Variants of a nanobody against a ubiquinol-cytochrome C reductase hinge protein

The target was the ubiquinol-cytochrome C reductase hinge domain-containing protein from Obtectomera.

Target sequence: MSADMYSSSATDQLTKERGICMEKNCDVRRVFMTLKECQNRIKSKTYTAETCHQETVDLIEAIDHCVGDKAFIKFA

Starting nanobody, numbered sequentially along the chain: EVQVVESGGGLVQPGGSLRLSCAASGFSVSFSSLLVAWYRQAPGNQHERVAIIADESFTLYRDSVKGRFTISRDNAKNTGYLQMNSLKSEDTAVYYCATYLQRKGRPARLFSYWGQGTQVTVSS

In silico complex, binder last:
Amino acid sequence: MSADMYSSSATDQLTKERGICMEKNCDVRRVFMTLKECQNRIKSKTYTAETCHQETVDLIEAIDHCVGDKAFIKFA
Amino acid sequence: EVQVVESGGGLVQPGGSLRLSCAASGFSVSFSSLLVAWYRQAPGNQHERVAIIADESFTLYRDSVKGRFTISRDNAKNTGYLQMNSLKSEDTAVYYCATYLQRKGRPARLFSYWGQGTQVTVSS
């Protein structure tokens, strides 16, 4: 199974690099907080058509950018 | 155990078409609550996201594939798809399906699960 847990203690290089980005990269952490705020806003409402899809994709993009060359240049 | 498995790769002529499938199993949540993305990697290059779908009304594509590729999903079959039309030699790569799960009850963490890849080769 290829599971990619965003944790700095992961056993493979890609999972490790994503974990480090979640912990230390300022841009990743900023978009992460924006996603969290969106999720809290939706949770507090009785009904809403609002979703957090854009915020989730923004976080994925920020992580991909932060990981960038480090994990994917090196072959498995 | 969570599994993500790609299929549908192969050898095709320029201008041809392929449809990739991404079968997901073992998640404790409904497939419909997952985001599905397709990435690709050619030798010596970074992984690049080709397309992502959150639901049928929210999709994003890399500019270089817009109009040629279509991402979709069949939640009843726990399967995502990438329809690739008008294939070009620069589309040659290993294609990976990634699924993204957010876990509730803690600070939002974005878990991603990746398949092992399916080769797409476009050559004359």

All structures and binding outcomes here were computed, and none was measured.

1. For the binder carrying F111->Y and Y113->K in CDR3, predicted association was on par with the template, meaning the best design so far, here the starting one. F111 had only grazed target D4, M5 and Y6, whereas tyrosine packed against M5. Y113 had brushed target S2 and A3, and lysine found no lasting partner. Neither original ring appeared to contribute much, and the changes were not kept.

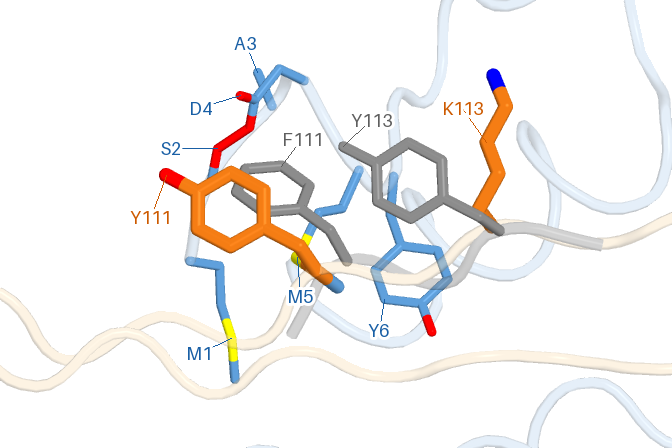
F111->Y and Y113->K beside target M1 through Y6, with old side chains in gray, new ones in orange and target residues in blue. Each close-up shows one of several predicted models, with close polar atoms joined by dashes; the text goes by what most predictions agree on, which may be fewer bonds.

2. With A108->V in CDR3, the binder was predicted to hold the target about as tightly as the template did. Alanine and valine both rested against target F32, so the extra methyl groups reached no new partner. Alanine stayed.

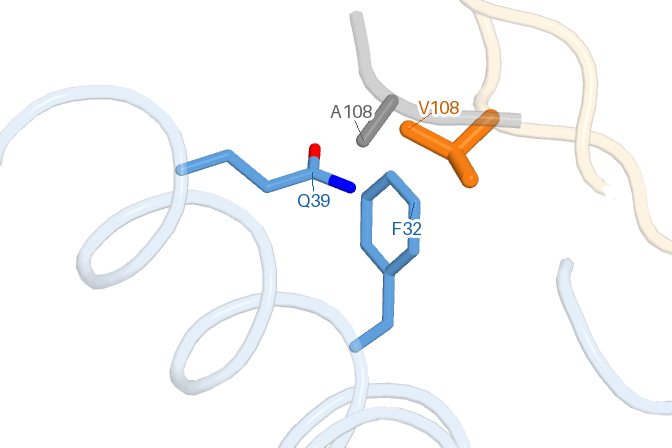
A108->V with target F32 and Q39.

3. Predicted affinity after Y100->E in CDR3 was reduced. The tyrosine had packed against target I60, and with glutamate the binder could not be placed reliably on the target. Replacing a broad ring with a charge beside a hydrophobic helix residue was a plausible cause. Y100 was retained.

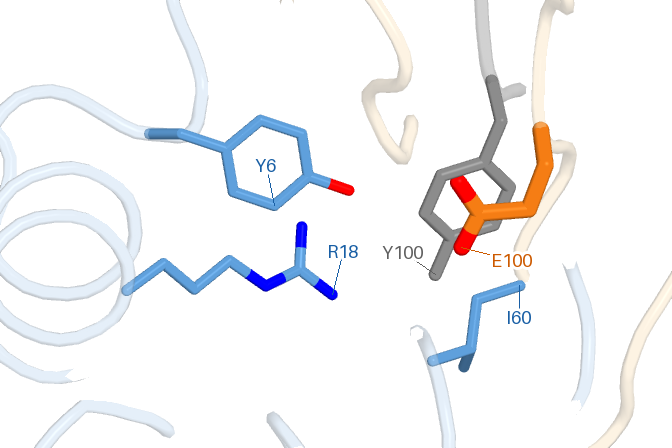
Y100->E with target Y6, R18 and I60.

4. The computed binding outcome for F58->L in CDR2 and P107->E in CDR3 was a large gain over the template. Leucine covered the same target residues as phenylalanine, H53, Q54 and V57, while position 107 went from skimming target F32 to skimming Q39. The binder also shifted as a whole. Framework Y39 gained a hydrogen bond to target R18 as binder S112 lost its own, and framework H47 moved from target F72 to L14 and F75. The local contacts did not explain the gain, which may have come from this reseating, and neither change could be credited alone. This variant became the template.

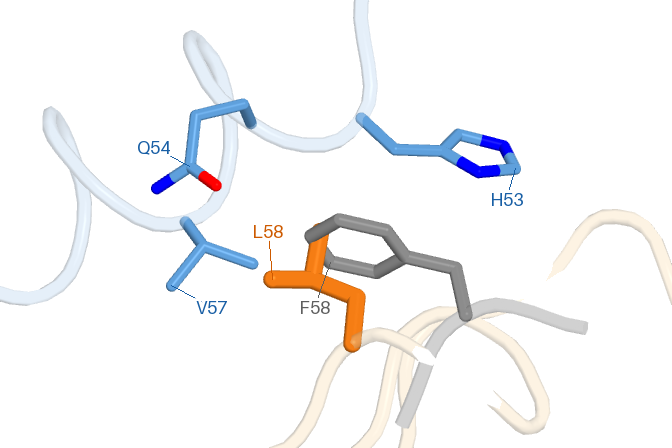
F58->L with target H53, Q54 and V57.

5. Introducing I52->V in CDR2 brought a steep decline in predicted binding. Isoleucine had packed against V57 and I60, neighbors on one face of a target helix, while valine scarcely reached V57 and lost I60. The side chains differ by a single carbon, suggesting that this hydrophobic patch needed the full reach of isoleucine. I52 stayed.

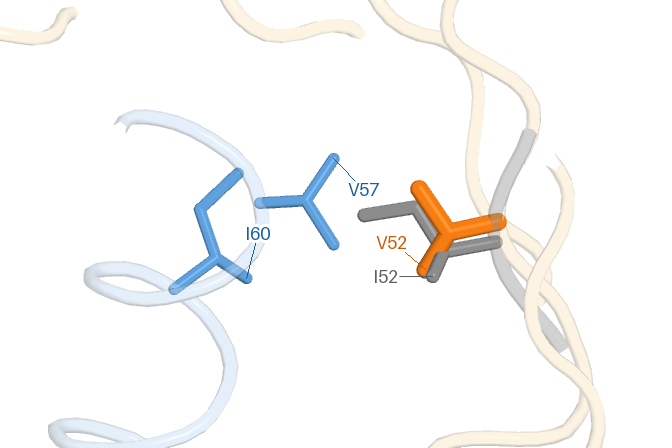
I52->V with target V57 and I60.

6. The binder with L58->V in CDR2 and S112->G in CDR3 was a far weaker predicted hit than the template. L58 had lain against target H53, Q54 and V57, while S112 had packed against target M5 and made a backbone-to-backbone hydrogen bond with A3. The variant gave no dependable model of the complex. Valine may have been too short, or glycine may have loosened the backbone pairing. Both were dropped.

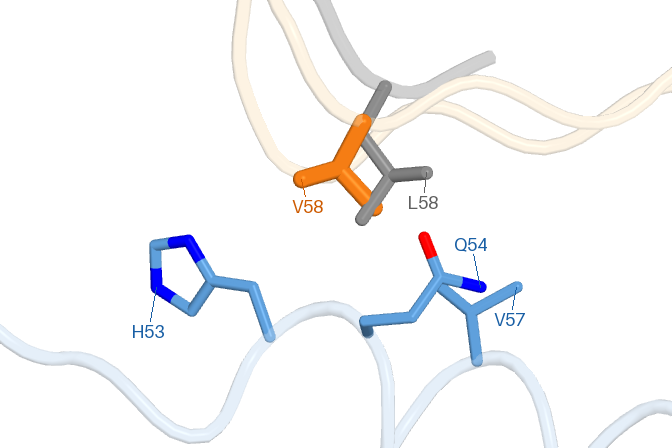
L58->V with target H53, Q54 and V57.

7. For the binder carrying Y100->L and G105->Q in CDR3, predicted association was strongly disfavored relative to the template. Y100 had packed against target M5 and I60 and hydrogen-bonded to R18, whereas G105 had only brushed target K43. No trustworthy placement emerged for the variant. Leucine has neither the ring nor the hydroxyl, so hydrophobicity alone may not have sufficed at 100, although losing the flexible glycine could also have hurt. The template stood.

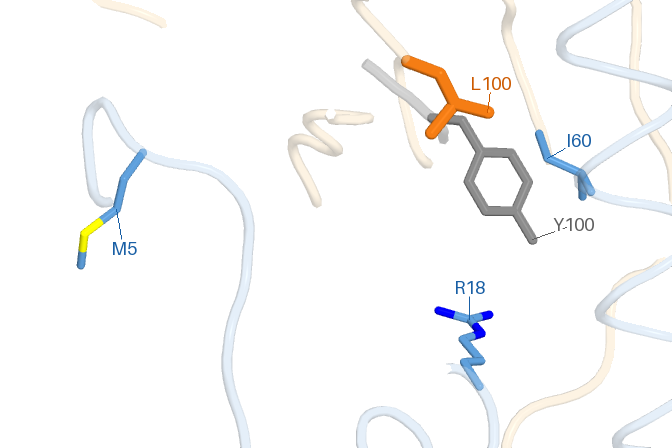
Y100->L with target M5, R18 and I60.

8. With L60->R in CDR2 and F111->K in CDR3, the binder was predicted to bind more tightly. L60 had hardly reached target V57 and E61; arginine packed against both and formed salt bridges with D58 and E61. F111 had rested on target A3 and D4; lysine kept the A3 contact and formed a salt bridge with D4. Each change set a positive charge beside acidic target residues, which probably outweighed the lost contact between binder H47 and target L14. Their separate shares were unknown, and both entered the template.

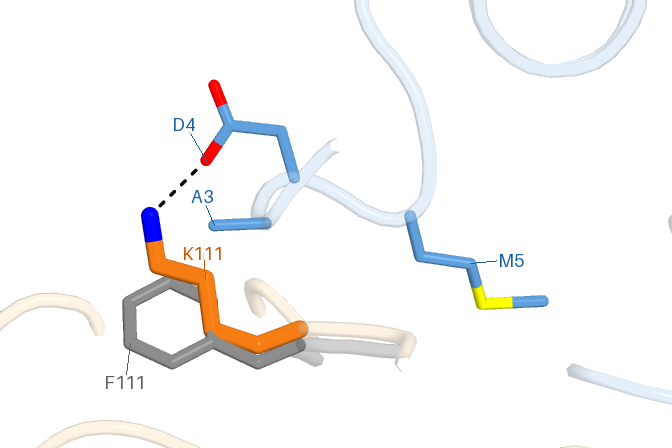
F111->K with target A3, D4 and M5.

9. Predicted affinity after R60->Y in CDR2 and E107->S in CDR3 was sharply reduced. Tyrosine still packed against target V57 and added a hydrogen bond to Q54, but the salt bridges to D58 and E61 disappeared. Position 107 only skimmed target Q39 before and after, making the lost charge pairing at 60 the likelier cause. Neither change was kept.

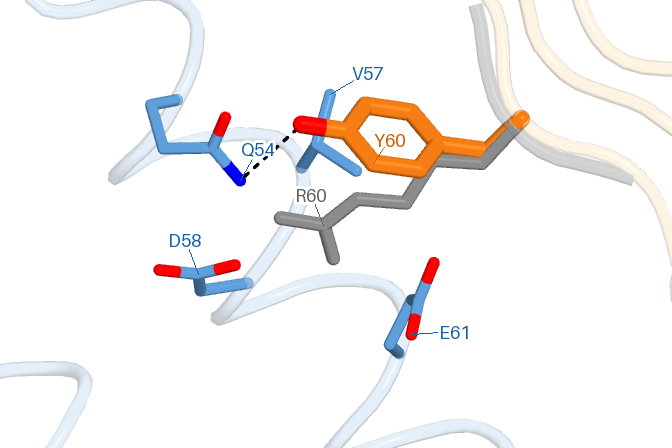
R60->Y with target Q54, V57, D58 and E61.

10. The modelled binding outcome for A54->Y in CDR2 and R109->Y in CDR3 was a loss against the template. Y54 kept alanine's packing against target H53 and hydrogen-bonded to it, but binder D55 lost its own bond to that histidine. Y109 packed against target Y6 and F32, giving up arginine's hydrogen bond to the Y6 backbone. The added rings apparently did not repay the polar contacts they displaced, and the template stayed as it was.

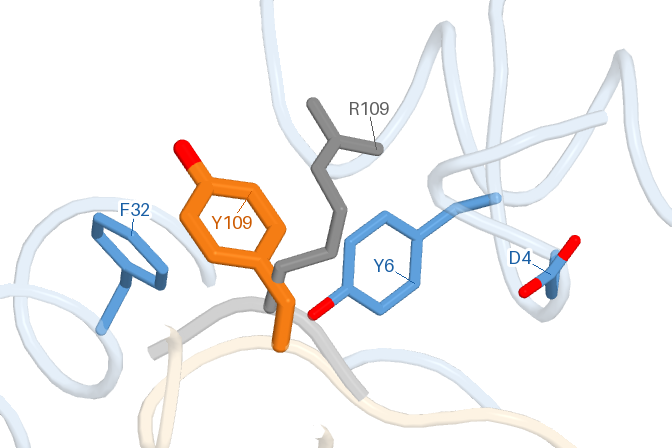
R109->Y with target D4, Y6 and F32.

11. Introducing L35->Y in CDR1 brought an improvement in predicted binding. Leucine had packed only against target T56. Tyrosine spread across H53, T56 and V57 and hydrogen-bonded to H53 and T56, although binder D55 again lost its bond to target H53. A ring tipped with a hydroxyl seemed well suited to this partly polar, partly hydrophobic stretch of helix. Made alone, the change could be credited directly, and it joined the template.

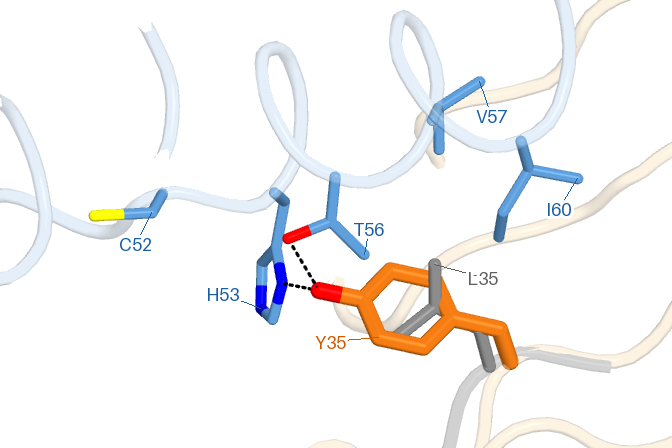
L35->Y with target H53, T56, V57 and I60.

12. The binder with I52->F and D55->I, both in CDR2, was a weaker predicted hit than the template. Phenylalanine kept the contacts with target V57 and I60, and I55 packed against target H53, which aspartate had only grazed. Nearby, however, binder Y35 lost its hydrogen bond to target T56 and its packing against V57, and binder A54 came away from target H53. The new side chains may have crowded their neighbors, and both were discarded.

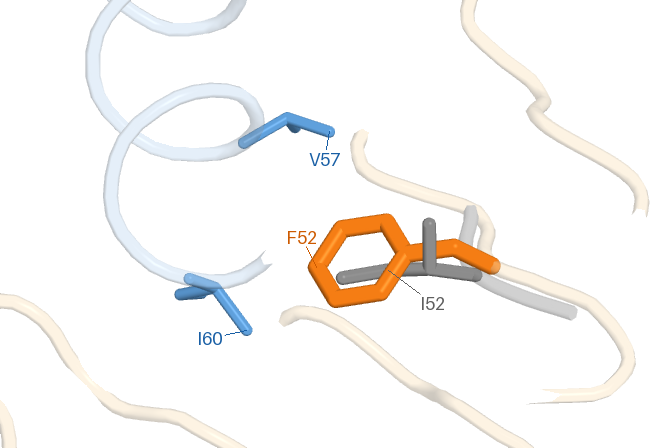
I52->F with target V57 and I60.

13. For the binder carrying L58->T in CDR2 and K111->V in CDR3, predicted association was disfavored relative to the template. Threonine kept leucine's contact with target H53 but not Q54. Valine still touched target A3 but could not replace lysine's salt bridge to D4. Framework Q46 also lost its hydrogen bond to the backbone of target G68. Shorter reach, lost charge or both could have been responsible, and the template was retained.

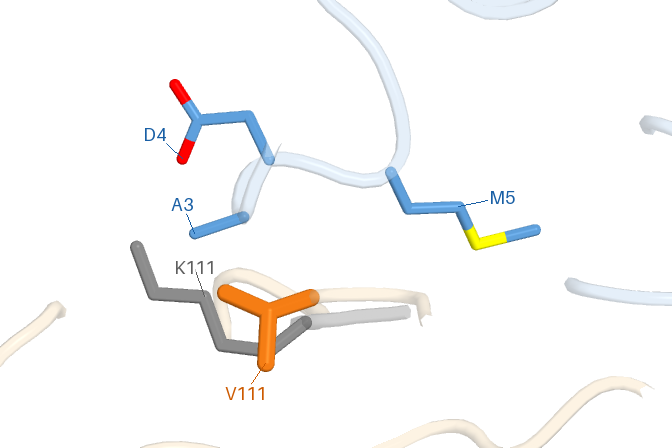
K111->V with target A3, D4 and M5.

14. With R60->H in CDR2 and K111->F in CDR3, the binder was predicted to bind far less tightly. Histidine, shorter than arginine and mostly neutral, touched target V57 and hydrogen-bonded to Q54 but did not bridge to D58 or E61. Phenylalanine merely lay against target D4, where lysine had paired with its charge. Elsewhere, binder R49 lost its salt bridge to target D64, binder Q41 its packing against target F75, and binder R109 its bond to the target Y6 backbone. A new contact between binder A108 and target F32 apparently did little to compensate. The result again pointed to charge pairing, and neither change was kept.

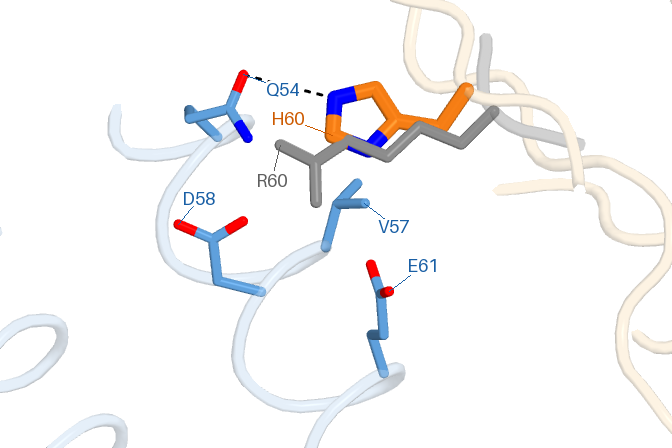
R60->H with target Q54, V57, D58 and E61.

15. Predicted affinity after R106->D in CDR3 was essentially unchanged. Arginine had no stable partner, whereas aspartate formed a salt bridge with target K36. Binder R103 gained a salt bridge to target D4, the binder G105 backbone bonded to target Q39, and binder Q102 switched its hydrogen bond from target Q39 to T56. Binder R109 meanwhile lost its hold on target Y6. The loop seemed to have traded contacts for others of similar worth, and R106 stayed.

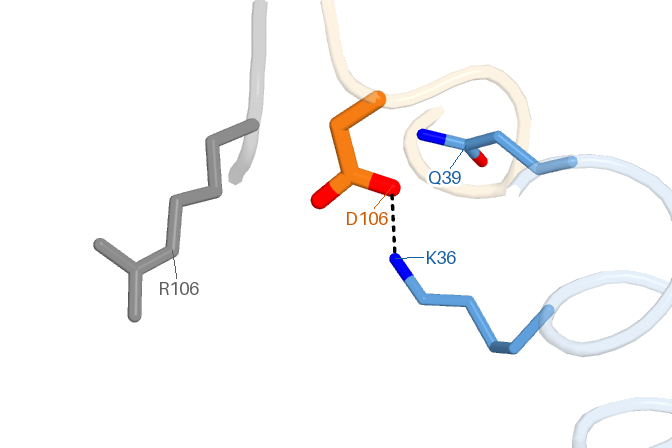
R106->D with target K36 and Q39, the old binder overlaid on the new pose.

16. The computed binding outcome for Y35->I in CDR1 and K111->F in CDR3 was a loss against the template. Isoleucine packed against target T56 and I60 but lacked tyrosine's hydrogen bonds to H53 and T56. Phenylalanine touched target A3 and D4 without a salt bridge. Binder D55 and L58 regained contacts with target H53 and V57, respectively, while binder Q41 lost its packing against target F75 and binder R109 let go of target Y6. The missing polar contacts probably mattered, though the two changes could not be separated. Both were dropped.

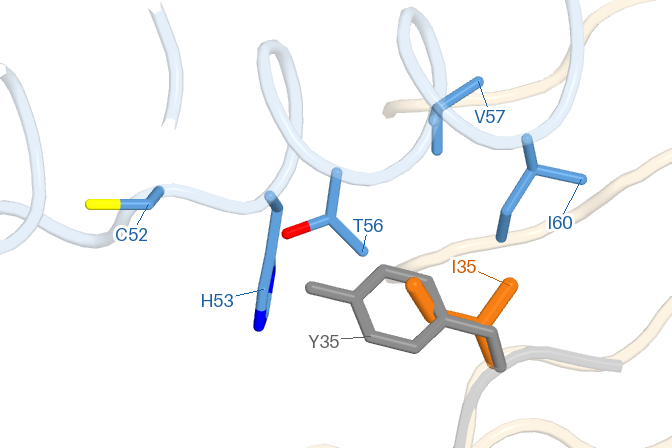
Y35->I with target H53, T56, V57 and I60.

The best design overall was variant 11, which carried L35->Y, F58->L, L60->R, P107->E and F111->K. Its predicted binding ranked far above that of the starting nanobody, and its interface was modelled with confidence.

Final sequence: EVQVVESGGGLVQPGGSLRLSCAASGFSVSFSSLYVAWYRQAPGNQHERVAIIADESLTRYRDSVKGRFTISRDNAKNTGYLQMNSLKSEDTAVYYCATYLQRKGREARLKSYWGQGTQVTVSS

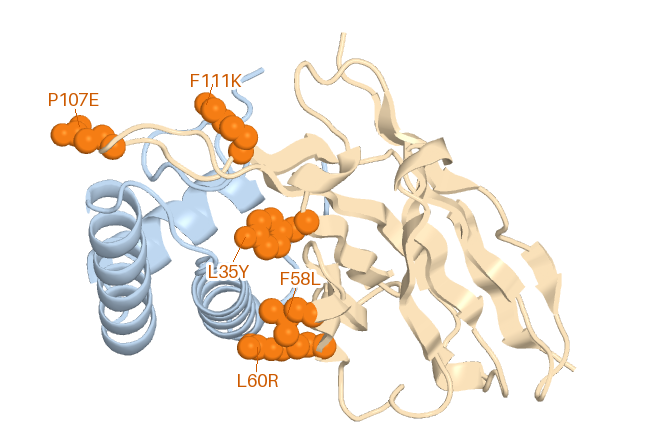
The final complex, with the target in pale blue, the binder in pale orange and side chains that differ from the start as orange spheres.

The predictions favored a binder that closely covered the target helix from H53 to I60. On the binder, that meant tyrosine at 35 for both packing and hydrogen bonds, and isoleucine at 52 for hydrophobic reach. Binder Y100 linked this helix to target M5 and R18. Single changes supported all three choices, while the case for leucine at 58 rested on paired changes. Binder E107 arrived with that leucine and had no clear contact role.

Around this core, the predictions favored long, positively charged side chains, also on paired evidence: arginine at 60 facing target D58 and E61, and lysine at 111 facing target D4. The final model also paired the backbones of binder L110 and S112 with target M5 and A3, and used untested framework residues, including Y39, R49 and W114, to cover target E61, D64 and F75.

The changes to avoid, by these predictions, were shortening the side chains at binder 52 or 58, crowding CDR2 with larger residues, replacing the tyrosines at 35 or 100, and removing the positive charges at 60 or 111. The changes tried at 106, 108 and 113 offered no predicted benefit.